# Mutating a minibinder against a Corynebacterium CAT RNA binding domain

The target is a CAT RNA binding domain-containing protein from Corynebacterium, or possibly one domain of it: MKIVRVLNNNVVLATRDDGGEVVLTGWGLGFGKKAGQPVDKSKVKQVFVPEHGRNVDNMGSLLASLDLDYVDLATNLVDGVAGALIPHPESATVIALADHIQMSIKGRA

The starting design is a 66-residue minibinder: SKEAELMAALILFYRVAEKFVDKFLKAKRAAAGDDDDDDDDEDRERKRRLLRALVEFYLDQLAKAQ

Predicted starting complex, target first:
């Protein structure tokens, strides 16, 4: 995978070898990196694939605004309840939950 | 009844969410190196805030499915 754009130290927009665009998250994943460089796969925590035809840049901007600890909590919970409790979860489901957690916790303080 | 089914789904979600919140808070404590600061009131409040946020999210998901 190669970096298309570094959004912050922990979030990058990348292309897979097949040309598909994804948003990658991970601690320090974007630090000291530039477009065109290979992704440090050892630092990738999560891969967010946009729905077909969706704007990957908007998804990346949302993820870049979020605390990765909340993104990790949201990912693990949604994975744990996928199917019966939350049917057909998408990347947007995880991002919306992470954003809600962050706004509920940090936005009140 | 539909009310009973929704309540059962909410209870199950809460139990699952509580497990992930407990794990999350344990990992945050370990990362901070604060392994003897067991202030039960502070931990309970953090847990309550997280669980409230998760339940609110799930209730919104259920409302959209109606």
């Amino acid at each position: 995978m190669k970096i298309v754009r570094v959004l912050n130290n922990n979030v990058v927009l990348a292309t897979r070898d097949d040309g598909g665009e994804v948003v990658l998250t991970g601690w320090g994943l974007g630090f000291g990196k530039k477009a065109g460089q290979p992704v440090d796969k050892s630092k990738v925590k999560q891969v967010f694939v946009p729905e077909h035809g969706r704007n990957v840049d908007n998804m990346g901007s949302l993820l870049a605004s979020l605390d990765l600890d909340y993104v990790d909590l949201a990912t693990n919970l949604v994975d744990g309840v996928a199917g019966a409790l939350i049917p057909h979860p998408e990347s947007a489901t995880v991002i919306a939950l992470a954003d809600h957690i962050q706004m509920s916790i940090k936005g009140r303080a | 009844s539909k009310e009973a089914e929704l309540m059962a789904a909410l209870i199950l979600f809460y139990r699952v969410a509580e497990k992930f919140v407990d794990k999350f808070l344990k990992a945050k404590r370990a990362a901070a190196g604060d392994d003897d600061d067991d202030d039960d009131d502070e931990d309970r409040e953090r847990k309550r805030r997280l669980l409230r946020a998760l339940v609110e999210f799930y209730l919104d998901q259920l409302a959209k499915a109606q």

The binder lays two helices across a largely helical site. The target's Leu73, Leu77, Val81, Leu97, Ile101 and Ile105 form a hydrophobic surface, joined by Leu85 and Ile86 from a loop, while Asp69 and His100 offer polar partners.

All structures and binding effects here come from computation, and none has been measured. Each mutant is made from the best design so far and compared with it.

## K28Q, R49H and L54F

What happens when both helices change at once? The binder's Lys28 forms a salt bridge with the target's Asp69, Arg49 touches Ile105 and hydrogen-bonds to its backbone, and Leu54 nestles against Leu77, Leu97 and Ile101.

The model rates this mutant far less likely to bind and cannot place it reliably. Lost charge pairing, shorter reach or a crowding ring could each be responsible.

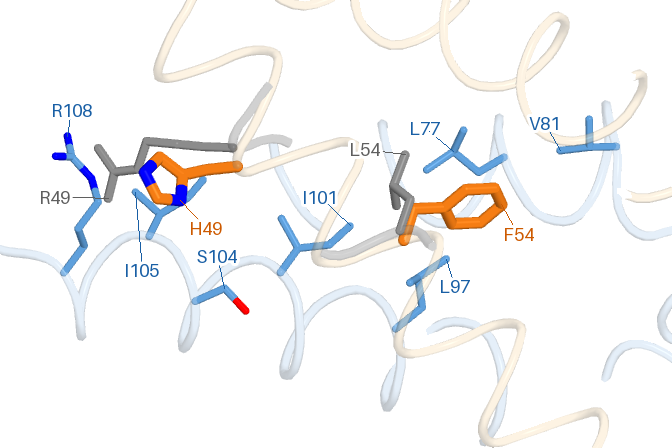
L54F and R49H near the target's Leu77, Leu97, Ile101 and Ile105, with old side chains gray, new ones orange and target residues blue. These views use one predicted model apiece and draw its polar contacts as dashes; the text follows the consensus of the predictions, so the two can differ.

## F20N

Can a small amide replace an aromatic ring? The binder's Phe20 lies across the target's Asn76, Leu77 and Gly80.

Binding becomes less likely, by the model. Asn20 reaches only Leu77, which the binder's Val16 now also touches. In this setting, that apparently does not make up for the surface the ring covered.

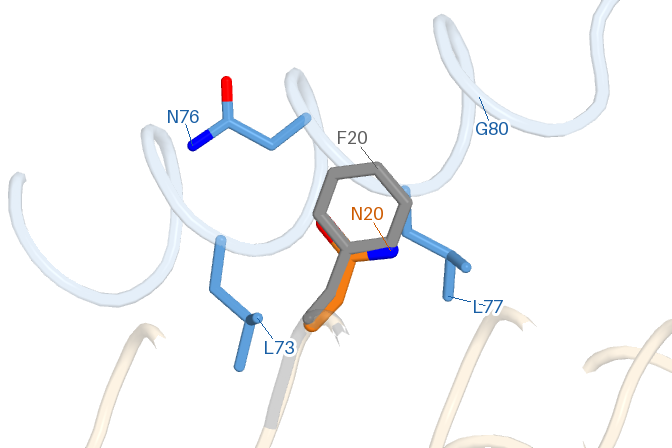
F20N beside the target's Asn76, Leu77 and Gly80.

## A53L and Y58R

How does the second helix take a leucine and an arginine? The binder's Ala53 hydrogen-bonds through its backbone to the target's His100. Tyr58 rests against Leu85 and Ile86 and bonds to the Leu85 backbone.

Predicted chances of binding fall sharply, with no dependable complex. Leucine may crowd position 53, or arginine's charge may suit the greasy loop poorly.

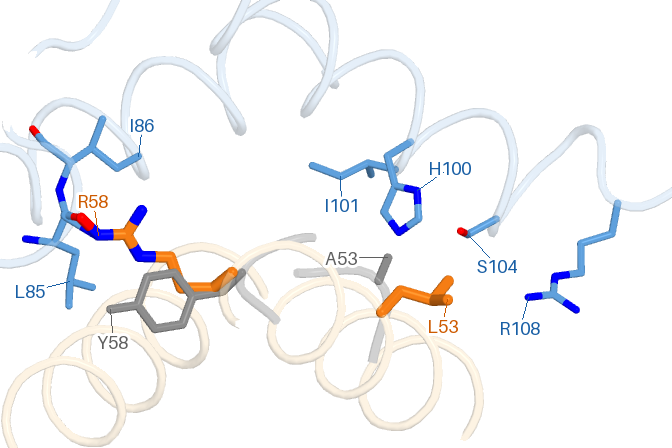
Y58R and A53L near the target's Leu85, Ile86 and His100.

## E56Q

What if an acid becomes its neutral amide? The binder's Glu56 hydrogen-bonds to the target's His100.

The mutant is less likely to bind, by the model. Gln56 only grazes His100 and the bond is gone, suggesting that a carboxylate is the better partner for this histidine.

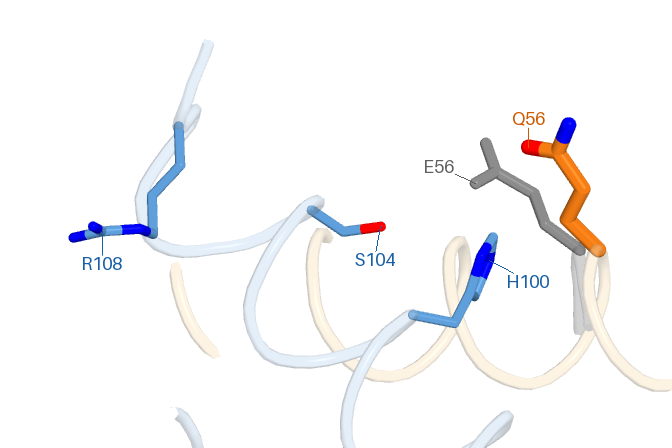
E56Q beside the target's His100 and Ser104.

## V16A and A53R

Can one side chain shrink while another grows? The binder's Val16 touches the target's Val81, and Ala53 makes its backbone bond to His100.

This pair is far less likely to bind in the model, which finds no convincing arrangement. Alanine may leave a gap by Val81, or arginine may not fit beside His100.

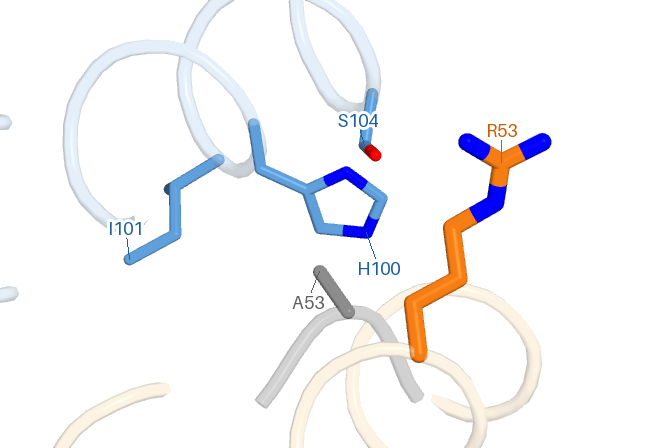
A53R near the target's His100, Ile101 and Ser104.

## V16I

What does one extra carbon do? The binder's Val16 meets the target's Val81, one branched hydrocarbon against another.

By the model, the mutant is more likely to bind, and it becomes the best design so far. Ile16 keeps the same partner, so the contacts alone do not explain the gain. The longer side chain may fill the space more snugly.

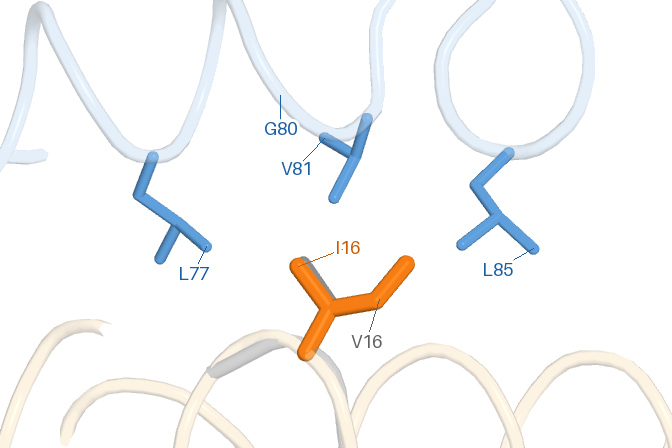
V16I among the target's Leu77, Gly80, Val81 and Leu85.

## F20L and A32D

Can leucine stand in for phenylalanine? The binder's Phe20 covers the target's Asn76, Leu77 and Gly80, while Ala32 has no lasting contact with the target.

The predicted likelihood of binding drops. Leu20 keeps Asn76 and Leu77 but misses Gly80, a plausible cost. Asp32 stays out of contact, though it could act indirectly.

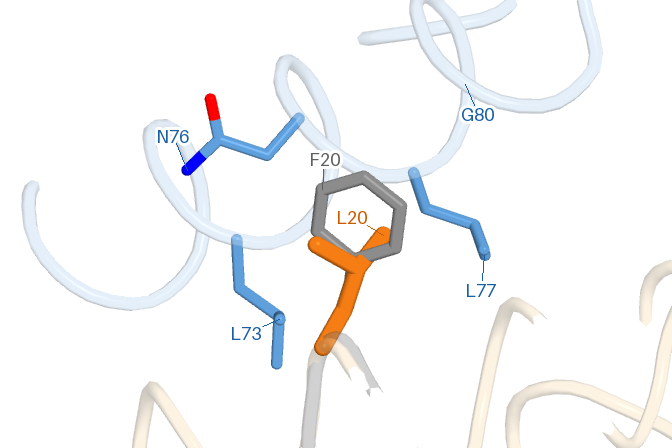
F20L beside the target's Asn76, Leu77 and Gly80.

## F13S, F20W and K28R

How does the first helix respond to three substitutions? The binder's Phe13 now touches the target's Leu77, Val81 and Leu85, Phe20 spans Asn76 to Gly80, and Lys28 pairs with Asp69.

Binding is much less likely, by the model, and the binder's position is uncertain. Serine removes a large hydrophobic surface, making it a suspect, but the other mutations may contribute.

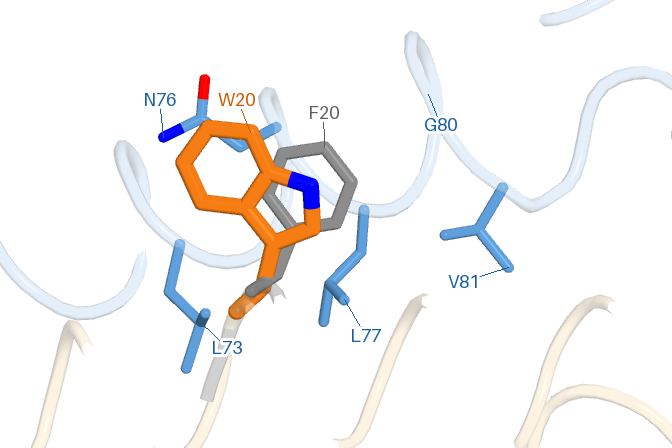
F20W near the target's Asn76, Leu77, Gly80 and Val81.

## A9G, F13L and F20A

What comes of trimming three side chains? The binder's Ala9 brushes the target's Leu85, Phe13 meets Leu77, Val81 and Leu85, and Phe20 covers Asn76, Leu77 and Gly80.

The model puts this mutant far behind in likelihood of binding, without a trustworthy complex. Losing both rings probably thins the packing, and glycine may loosen the helix.

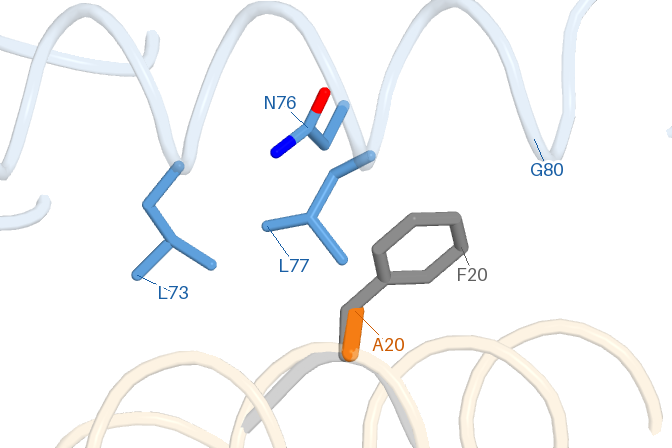
F20A beside the target's Asn76, Leu77 and Gly80.

## F24W and F57W

How do two tryptophans fare? The binder's Phe24 lies against the target's Asp69, Tyr70 and Leu73, and Phe57 against Thr93, Ala96, Leu97 and His100.

Together they make binding more likely, by the model, and both join Ile16 in the best design so far. Trp24 keeps its neighbors and adds a hydrogen bond to the Asp69 backbone, something phenylalanine's ring cannot do. Trp57 trades Ala96 for Ile86, which the binder's Gln61 now also touches. Either tryptophan, or both, could supply the gain.

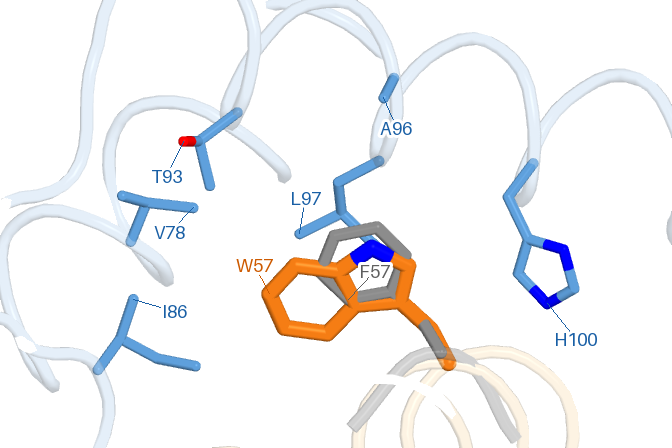
F57W among the target's Ile86, Thr93, Ala96, Leu97 and His100.

## A17L and F20M

Can two flexible hydrophobic residues share a patch? The binder's Ala17 and Phe20 both touch the target's Leu77, with Phe20 extending to Asn76 and Gly80.

The mutant is far less likely to bind, by the model, and has no reliable placement. Alanine already reaches Leu77, so leucine may be too large, although methionine's part is unknown.

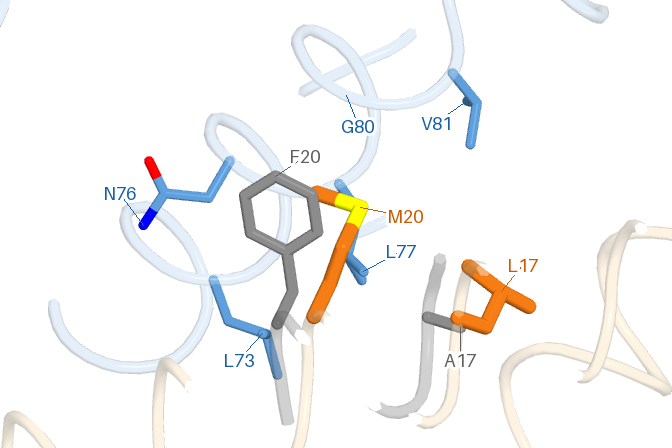
F20M and A17L near the target's Asn76, Leu77 and Gly80.

## L12R, W24F and E56F

What follows from one new charge and two phenylalanines? The binder's Leu12 touches the target's Leu85. Trp24 meets Asp69, Tyr70 and Leu73, with its hydrogen bond, while Glu56 now only skims His100 and Ser104.

The model judges binding less likely. Arg12 still reaches Leu85, but Phe24 lacks the hydrogen bond and Phe56 has no stable contact. The binder also loses Arg49's bond to Ile105 and its Ala17 and Gln61 contacts, so the cost may be spread widely.

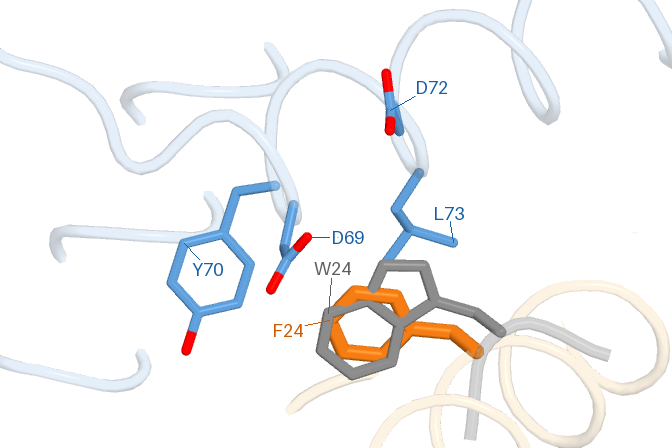
W24F beside the target's Asp69, Tyr70 and Leu73.

## F13L and A53G

Will a smaller residue on each helix do? The binder's Phe13 lies against the target's Leu77 and Val81, and Ala53 bonds through its backbone to His100.

Modelled odds of binding drop steeply, and no clear complex emerges. Glycine retains the backbone atoms but could weaken the helix, while leucine may cover less than the ring did.

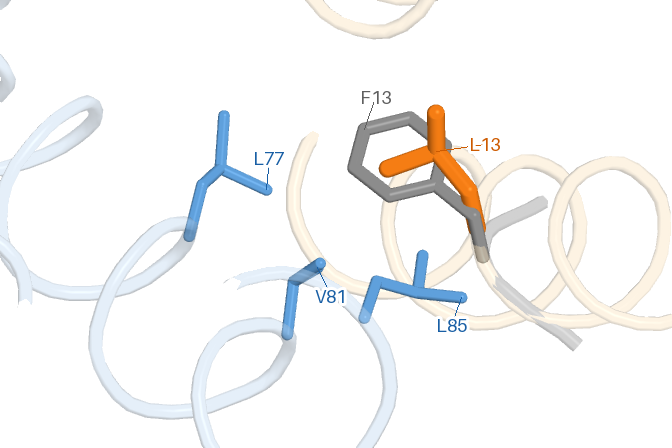
F13L near the target's Leu77, Val81 and Leu85.

## L12Y, W57V and Y58I

What if aromatic bulk moves between helices? The binder's Leu12 touches the target's Leu85, Trp57 spans Ile86, Thr93, Leu97 and His100, and Tyr58 holds Leu85 and Ile86.

This version is much less likely to bind, by the model, which cannot settle on an arrangement. Valine and isoleucine probably lack the rings' reach, and both favor helices only weakly. Tyr12's effect cannot be separated out.

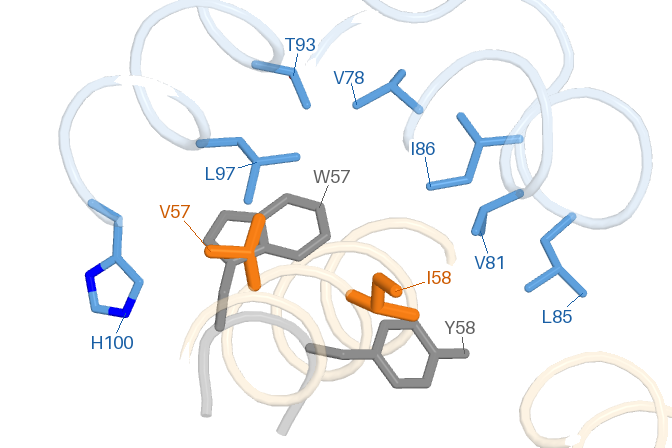
W57V and Y58I near the target's Leu85, Ile86, Thr93, Leu97 and His100.

## Y58F

What does a single hydroxyl contribute? The binder's Tyr58 contacts the target's Leu85 and Ile86 and hydrogen-bonds to the Leu85 backbone.

Without it, the design is less likely to bind in the model. Phe58 keeps both neighbors but loses the bond, the simplest explanation. Elsewhere, the binder's Phe13 picks up Leu85 and Ala17 slips off Leu77.

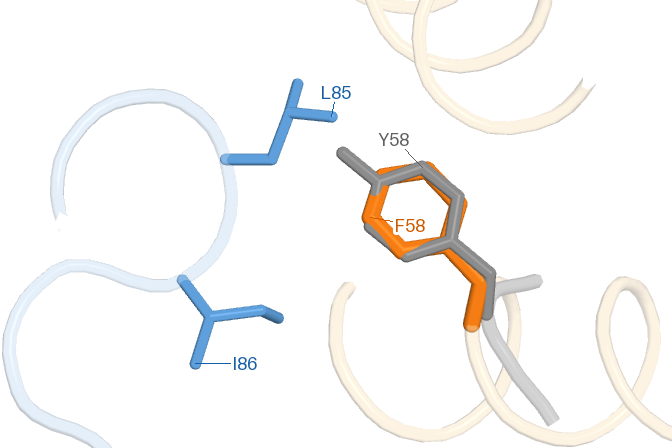
Y58F beside the target's Leu85 and Ile86.

## F20Y and W57F

Are the aromatic rings interchangeable? The binder's Phe20 covers the target's Asn76, Leu77 and Gly80, and Trp57 meets Ile86, Thr93, Leu97 and His100.

These swaps lower the predicted chance of binding. Tyr20 keeps the same partners. Phe57 gains Ala96 but loses Ile86 and Thr93, and the binder's Gln61 leaves Ile86 too. That points toward the smaller ring, without clearing the tyrosine.

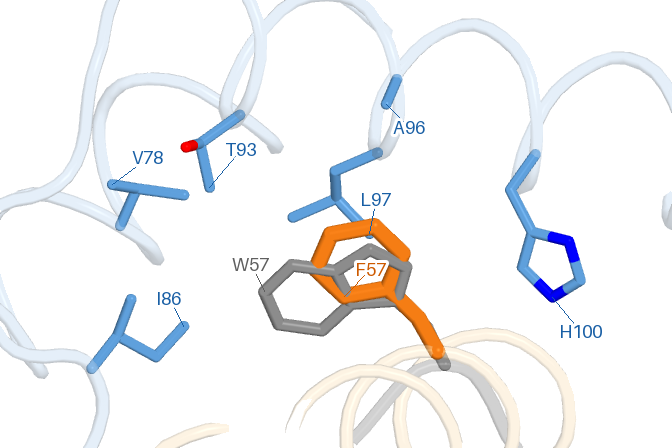
W57F among the target's Ile86, Thr93, Ala96, Leu97 and His100.

## F20N, D39L and R46L

How does asparagine at 20 behave alongside two new leucines? The binder's Phe20 touches the target's Asn76, Leu77 and Gly80. Neither Asp39, in a loop, nor Arg46, on the second helix, makes a lasting contact.

The combination is more likely to bind, by the model, and all three mutations enter the best design so far. Leu46 reaches the target's Ile105, Asn20 touches only Leu77, and Leu39 stays out of contact. The binder's Ile16 gains Gly80 and Leu50 gains Leu73, while Ala17's contact and Tyr58's hydrogen bond disappear.

F20N alone hurt the starting design, so the leucines may outweigh its cost, or the changed surroundings may suit it better. No single mutation can be credited.

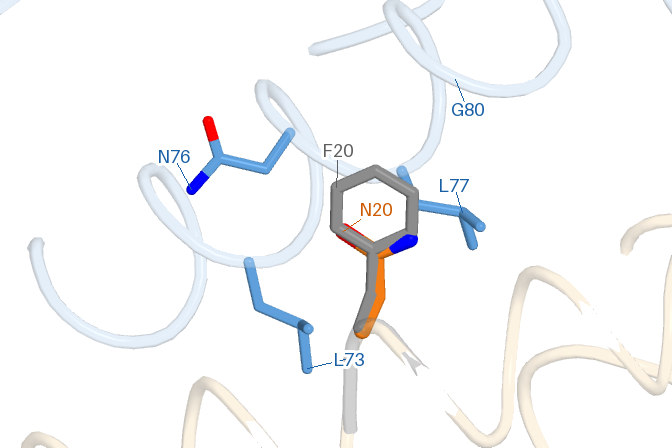
F20N near the target's Leu73, Asn76, Leu77 and Gly80.

## A53P

What does proline do inside the second helix? The binder's Ala53 makes a backbone hydrogen bond to the target's His100.

By the model, binding becomes less likely. Pro53 keeps the bond and adds contact with His100 and Ser104, and the binder's Ala17 regains Leu77. These contacts do not explain the decline, but proline lacks a backbone NH and may strain the helix.

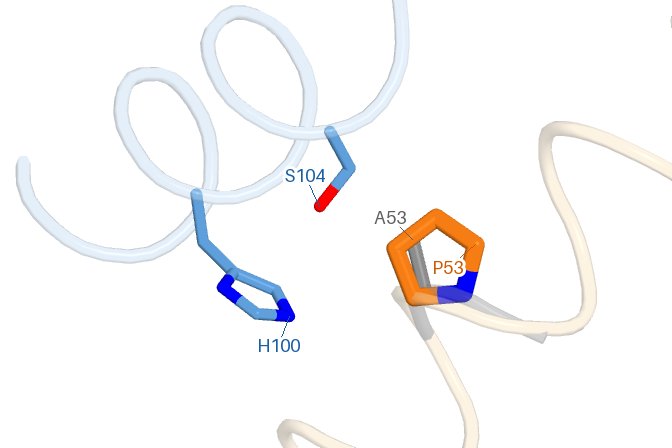
A53P beside the target's His100 and Ser104.

## L54M and D60G

What changes with a methionine and a glycine? The binder's Leu54 sits against the target's Leu77, Leu97 and Ile101, while Asp60 has no regular partner on the target.

The model finds this mutant about as likely to bind, and it is not adopted. Met54 trades Leu97 for Leu73, and Gly60 stays out of contact. The binder's Asn20 shifts from Leu77 to Asn76, and Gln61 leaves Ile86. Methionine's flexibility may let it cover comparable hydrophobic ground.

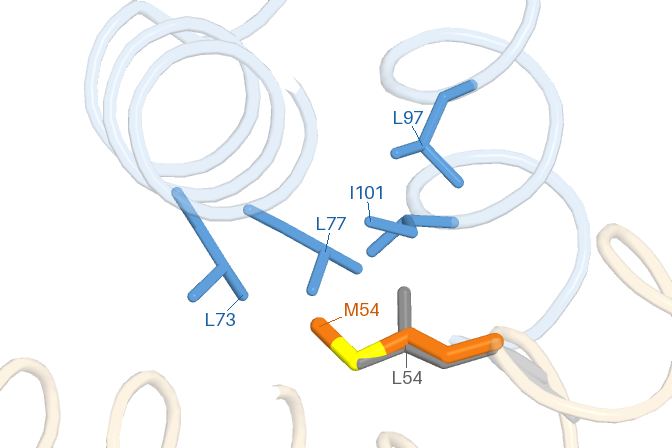
L54M among the target's Leu73, Leu77, Leu97 and Ile101.

## The best design and what the target wants

The best design overall carries V16I, F20N, F24W, D39L, R46L and F57W. By the model, it is far more likely to bind than the starting design, and its interface is predicted with confidence.

Its sequence is: SKEAELMAALILFYRIAEKNVDKWLKAKRAAAGDDDDDLDDEDRELKRRLLRALVEWYLDQLAKAQ

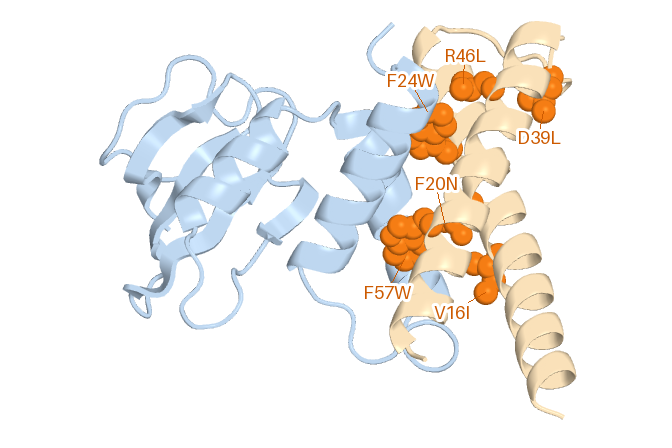
The whole final complex, with the target pale blue, the binder pale orange and side chains that differ from the start as orange spheres.

The predictions favor broad hydrophobic coverage. On the binder's first helix, Leu12, Phe13 and Ile16 cover the target's Leu77, Gly80, Val81 and Leu85, with isoleucine preferred to valine at 16. On the second, Leu46, Leu50 and Leu54 cover Leu73, Leu77, Leu97, Ile101 and Ile105, and methionine appears tolerable at 54.

Large aromatics are favored at binder positions 24, 57 and 58: tryptophans, introduced as a pair, facing the target's Tyr70 and Leu97, and tyrosine at the Leu85 and Ile86 loop. The binder's polar links come from Trp24 and Lys28 to Asp69, Arg49 to the Ile105 backbone, and the Ala53 backbone to His100. Glutamate is preferred to glutamine at 56. Position 20 depends on context, with asparagine succeeding only alongside other changes.

The predictions argue against replacing the binder's Ala53, shrinking Phe13 or Trp57, or removing Tyr58's hydroxyl. Much of that evidence comes from combined mutations, so the clearest single warnings are proline at 53, glutamine at 56 and phenylalanine at 58.